# Side-chain changes in a minibinder against a Demequina ribonuclease P protein

The surface covered by the binder comprised an exposed strand edge, the adjoining face of a β-sheet and a flanking helical stretch rich in arginine and lysine. It belonged to the ribonuclease P protein component of an unclassified Demequina, and the sequence used may represent one domain of that protein.

Target sequence: MRRGSRSGRKTMVVYVERTGDASSIAGFAVSRAVGVAVVRNRVKRRLRAIAAELLPTLPAGTHLVVRALPPAAGSSYETLRRDLRDAASSALRKASL

Starting binder, 69 residues: SSEREREFIREFERIMEEIDREGGTPENLKKFIKFIRKLKENGLSKEKIEKIIRKFNQRGPFFFFILIL

The predicted pose of the binder on its target:
Amino acid sequence: MRRGSRSGRKTMVVYVERTGDASSIAGFAVSRAVGVAVVRNRVKRRLRAIAAELLPTLPAGTHLVVRALPPAAGSSYETLRRDLRDAASSALRKASL
Amino acid sequence: SSEREREFIREFERIMEEIDREGGTPENLKKFIKFIRKLKENGLSKEKIEKIIRKFNQRGPFFFFILIL
């Protein structure tokens, strides 16, 4: 039985699934709708930095999937960080119910 | 075995075809993450897995990246 859930914020949608894996894994999509290549690369770098901080704090065996939305292009680093943390936390709470 | 290796190659190609057709979606990213798990369980080294992830990240029509702990 899948124990997955999703949570949306202004800048992204986050999907979380608890699995039997020993490792935690995160996947990120920054589509062309977010902007031109320079803009997408900036969003990628910022999300990578935030995810590196966040992923070790999540339960072991967590699969995290993030889809960046167009507002990510114009948002501050702190907005991206808050959105990822809040959406992941919310999705994890839903998965535990 | 060479049959298992051929199966891995076919699975990778199917996932990449989905991404080419549909773009990066949560569903096909989950499939790729599960594929990476399967490679780890079958003894592929961290270095080989990282090369596969880099190839995945270069091929798609969207920017992707995967982080493993």

All structures and binding outcomes described here were predicted by computation, and none was measured.

In the starting model, binder residues 62 to 67 formed a strand that paired with the target's backbone at V30, F28 and A26. The binder's second helix lay across the sheet, over target Y15, I25, H63 and V65. Each variant was compared with its parent, the best design at that point, and its changes were carried forward only if it improved on that parent. Changed positions always refer to the binder.

## The second helix and the paired strand

The first variant combined K to M at position 30 with F to V at position 64, and the modelled interaction stayed about the same. In the second helix, binder K30 had been near the similarly charged target R2, whereas methionine lay against target E17 and V65. In the strand, the small valine only grazed the sheet edge where phenylalanine had covered target F28 and A29. A gain may have offset a loss, or neither change may have mattered much. The starting design remained the parent.

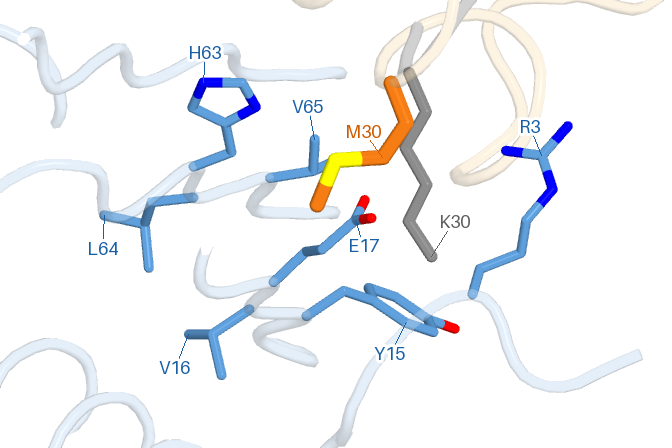
K to M at position 30 near target Y15, E17, H63 and V65, with the old side chain in gray, the new one in orange and target residues in blue. The close-ups each come from a single predicted structure, whose polar contacts are dashed; the description keeps to bonds found in a majority of the models.

With K to R at position 34, F to E at position 63 and L to Q at position 69, the modelled interaction became stronger. The helix arginine formed a salt bridge with target E17, where lysine had made no lasting contact. The strand glutamate retained the backbone hydrogen bond to target V30 and the contact with R40, while adding salt bridges to R40 and K44. The terminal glutamine still touched target L55 and P56 and added a hydrogen bond involving the backbone at S23. Better charge pairing plausibly contributed, although the changes could not be credited separately. This variant became the parent.

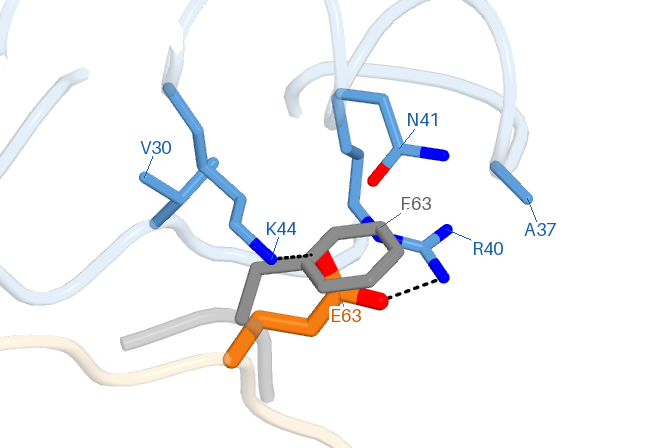
F to E at position 63, with target V30, R40 and K44.

## The strand beside the basic patch

Changing E to L at position 63 alone weakened the modelled interaction. Leucine preserved the backbone bond to target V30 and rested against R40 and N41, but could not form the salt bridges to R40 and K44. Binder L29 and F32 also lost some contact with the sheet. The result suggested that this site valued a negative charge above nonpolar contact, and glutamate was retained.

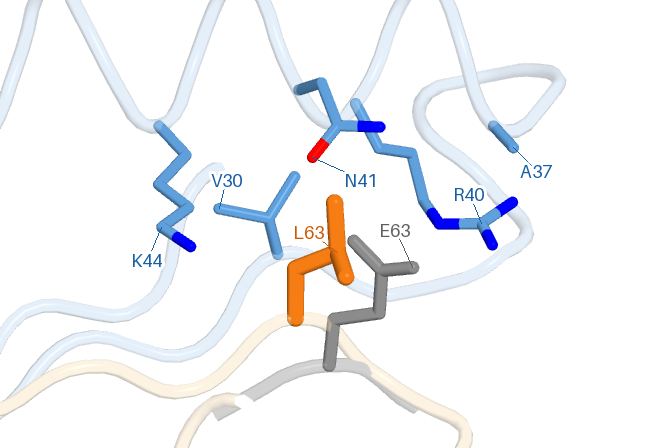
E to L at position 63, with target V30, R40, N41 and K44.

A much weaker modelled interaction followed E to Y at position 63 together with F to E at position 65. Tyrosine gave up the salt bridges and lay instead against target S31 and R32, hydrogen bonding to the latter. Binder F65 had occupied the space between target F28, K44 and R48, and the glutamate that replaced it paired with both basic residues. Moving the acid along the strand thus preserved salt bridges, but apparently did not make up for removing both the original acid and the ring.

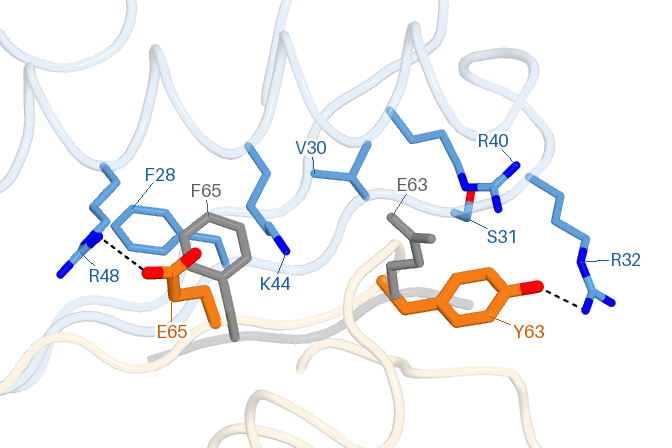
E to Y at position 63 and F to E at position 65, with target F28, R32, R40, K44 and R48.

The next variant carried E to R at position 63, F to I at position 65 and I to V at position 68, and its modelled interaction was far weaker. Arginine hydrogen bonded to target N41 but placed a positive charge beside R40. Isoleucine touched the same residues as phenylalanine had, yet the backbone bonds to target V30 and F28 were both gone. Valine only brushed target I25, and binder R34 lost its salt bridge. Charge repulsion and disrupted strand pairing were likely contributors.

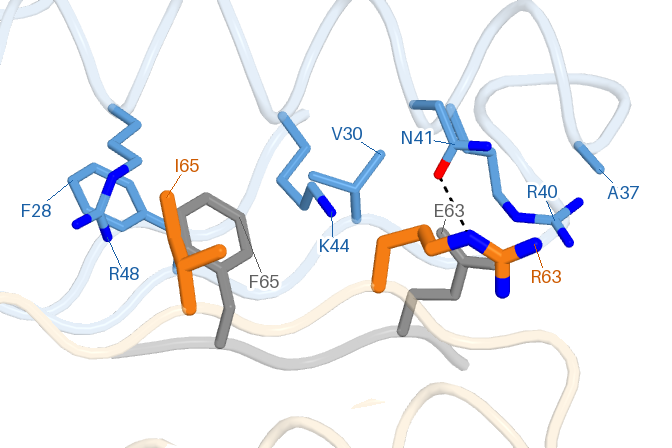
E to R at position 63 and F to I at position 65, with target F28, V30, R40, N41 and K44.

Combining I to A at position 33, F to E at position 65 and Q to N at position 69 also weakened the modelled interaction sharply. Binder I33 had spanned target Y15, I25, H63 and V65, of which alanine reached only Y15. The shorter asparagine lost contact with target L55 and P56, and the salt bridge from binder R34 disappeared. Glutamate again paired with target K44 and R48, this time with binder E63 still present. The loss of nonpolar contact may have outweighed those pairs. The parent was unchanged.

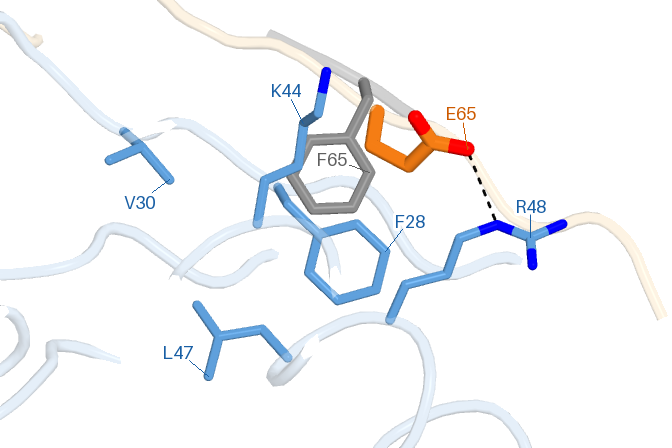
F to E at position 65, with target F28, K44 and R48.

## Nonpolar contacts along the strand and sheet

The modelled interaction strengthened when I to F at position 66 was paired with L to Y at position 67. Tyrosine kept the backbone bond to target A26 and the contacts with A51, A52 and L55, a patch whose small alanines probably left room for a ring. Phenylalanine only skimmed target A26 to F28, and the earlier backbone hydrogen bond between position 66 and target R48 was lost. Binder P26, I33 and R37 gained contacts as other helix contacts fell away, so the local contacts gave no clear explanation. Both changes were carried forward.

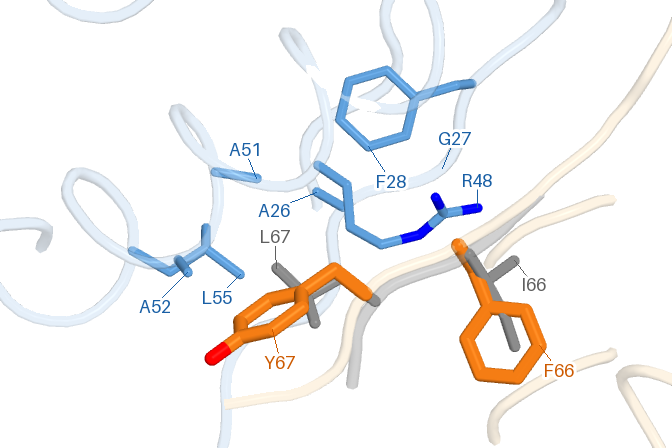
L to Y at position 67 and I to F at position 66, with target A26, F28, A51, A52 and L55.

P to V at position 26 and I to Y at position 68 together gave a stronger modelled interaction. Near the start of the second helix, valine touched target R6 as well as Y15, which proline had already contacted. Tyrosine lay against target I25, as isoleucine had. Binder L29 shifted from target Y15 to F28 and A29, and binder K30 regained contact with Y15. The helix may have settled better on the sheet, though neither change was tested alone. This variant became the parent.

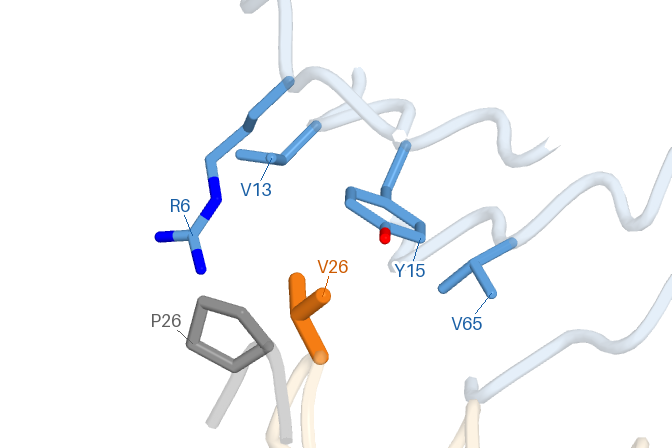
P to V at position 26, with target R6, V13, Y15 and V65.

Introduced on its own, K to M at position 30 made the modelled interaction much weaker. Lysine had touched only target Y15, whereas methionine also reached E17, H63, L64 and V65. However, binder L29 lost target F28 and R67, and binder F32 lost G27. The extra contacts may have come at the cost of the helix's fit. Because the same change had been part of a neutral pair earlier, its effect seemed to depend on the surrounding sequence.

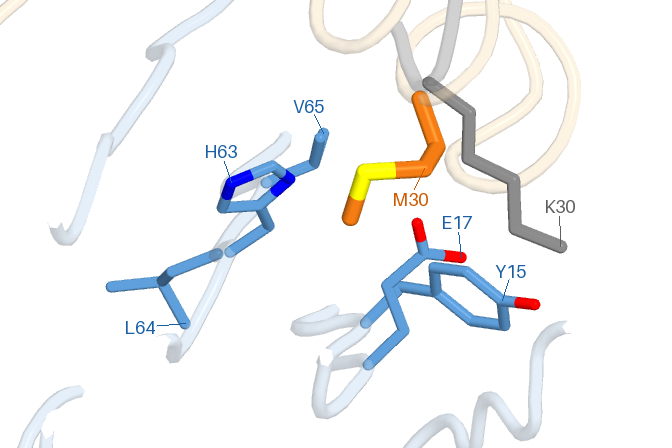
K to M at position 30, with target Y15, E17, H63, L64 and V65.

Enlarging the ring with F to W at position 65 weakened the modelled interaction. Tryptophan kept the backbone bond to target F28 and the contacts with F28, K44 and L47, exchanging R48 for V30. Binder L29 and I33 each lost some contact with the sheet edge. The site appeared to suit the smaller ring better, and phenylalanine stayed.

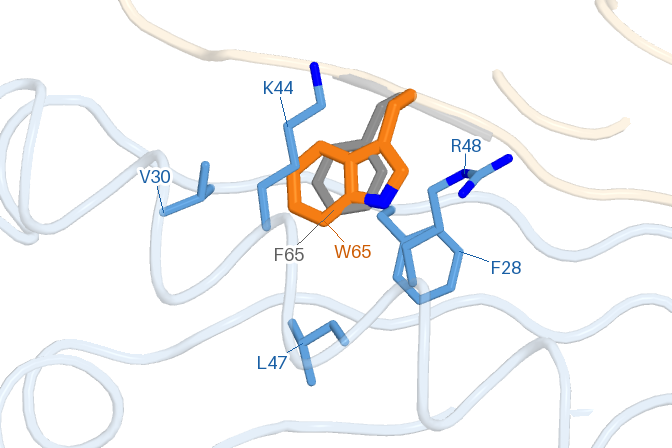
F to W at position 65, with target F28, V30, K44, L47 and R48.

## The helices and their connecting loops

E to K at position 50, in the third helix, produced a far weaker modelled interaction. Glutamate had made only marginal contact with target R48, and lysine made no consistent contact with the target. Elsewhere, binder Y67 lost R48 and binder L29 lost target F28. So small a direct contact hardly explained the result, but reversing a charge near a basic surface could have been unfavorable at longer range.

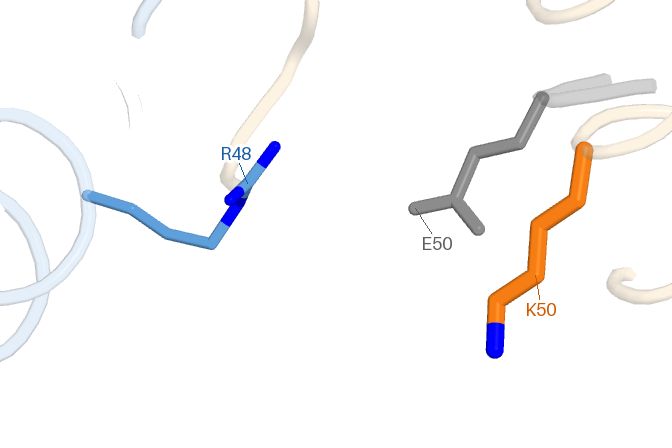
E to K at position 50, with target R48.

The modelled interaction was also much weaker with I to F at position 36. Phenylalanine sat against target I25, which isoleucine had scarcely reached, while binder L29 lost target F28 and binder F32 lost G27. The bulkier side chain may have gained its own contact by displacing the rest of the second helix.

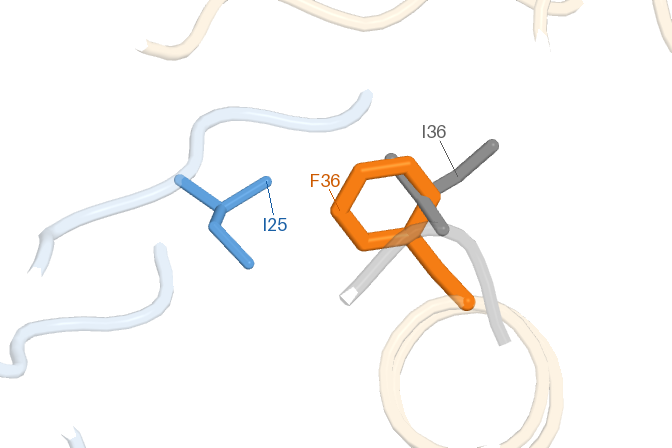
I to F at position 36, with target I25.

Changing L to Q at position 29 left the modelled interaction weaker. Leucine had nestled among target F28, A29, V65 and R67. Glutamine kept all of these except F28 and hydrogen bonded to the backbone of target V66, while binder I33 lost G27 and binder E63 lay less closely against R40. The new bond probably did not repay the cost of placing an amide in a largely nonpolar site.

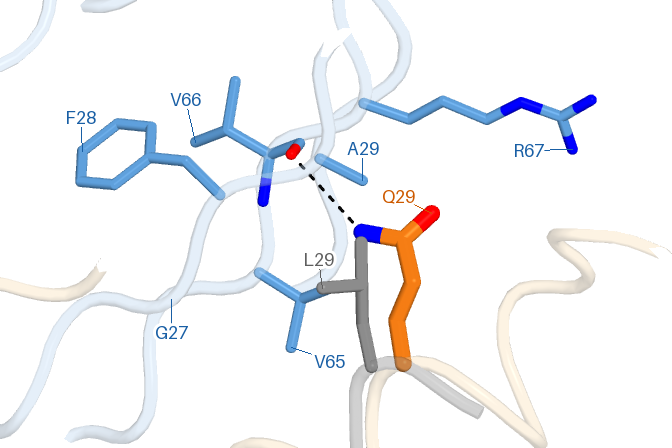
L to Q at position 29, with target F28, A29, V65, V66 and R67.

Three changes, T to Q at position 25, N to E at position 57 and G to E at position 60, greatly weakened the modelled interaction. The loop glutamine touched target A29, where threonine had only brushed R67. Binder N57 and G60 had both made backbone hydrogen bonds with target R32, and neither glutamate kept that bond or formed a salt bridge. Replacing the flexible glycine may have distorted the turn into the strand, although it was not changed in isolation. The parent was again retained.

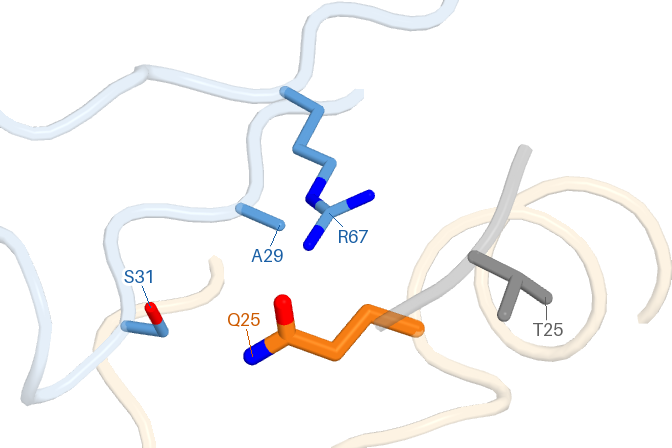
T to Q at position 25, with target A29, S31 and R67.

## The entry to the paired strand

P to D at position 61 strengthened the modelled interaction. Aspartate kept the backbone hydrogen bond that proline had made with target R32 and formed no salt bridge. Binder F65 gained contact with target V30, while binder Q58 lost its backbone bond with R32. These shifts did not clearly account for the gain, which might have reflected a less constrained loop or added negative charge near a basic surface. The variant became the parent.

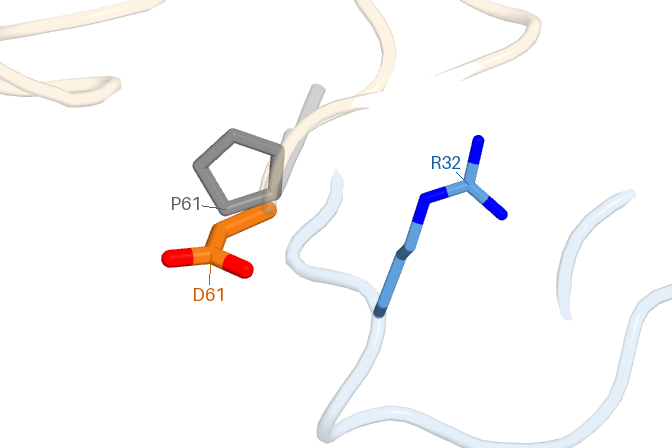
P to D at position 61, with target R32.

With K to M at position 30, F to L at position 62 and F to E at position 65, the modelled interaction became far weaker. Methionine again spread across the sheet, and leucine touched target S31 as phenylalanine had. Glutamate paired with target R48 but lost the ring's contacts with V30, K44 and L47. Binder E27 gained a salt bridge to target R6, while binder L29 lost F28, A29 and R67. The changes at positions 30 and 65 were both plausible causes, and none of the three was kept.

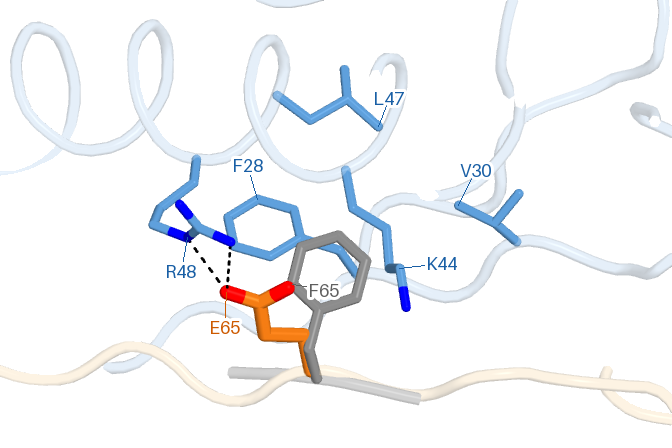
F to E at position 65, with target F28, V30, K44, L47 and R48.

## The complete interface

The best design was the variant that introduced D61, and it also carried V26, R34, E63, F66, Y67, Y68 and Q69. Its modelled interaction was far stronger than that of the starting binder, and its interface was predicted with confidence.

Final binder: SSEREREFIREFERIMEEIDREGGTVENLKKFIRFIRKLKENGLSKEKIEKIIRKFNQRGDFEFFFYYQ

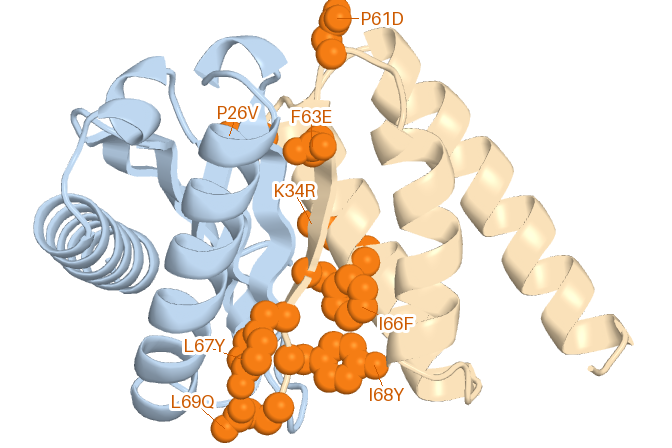
The final complex, with the target in pale blue, the binder in pale orange and side chains that differ from the start as orange spheres.

Overall, the predictions favored a binder strand paired through positions 63, 65 and 67 with the target's backbone at V30, F28 and A26. Position 63 was best served by an acid facing target R40 and K44. Position 65, though also near basic residues, did best with phenylalanine: tryptophan was less suitable, and every combination with glutamate there fared poorly. Tyrosine at position 67 was accommodated against target A51, A52 and L55. At the strand's entry, the favored design kept N57 and G60 and placed aspartate at position 61, all with backbone hydrogen bonds to target R32.

On the sheet face, the predictions favored aliphatic side chains at binder positions 26, 29 and 33, with arginines at 34 and 37 paired to target E17 and D21, although only position 29 among these was changed alone. They disfavored glutamine at 29, a bulky ring at 36, lysine at 50 and, in the later parents, methionine at 30. Extra contacts at a single position tended not to help when the second helix lost its hold elsewhere on the sheet.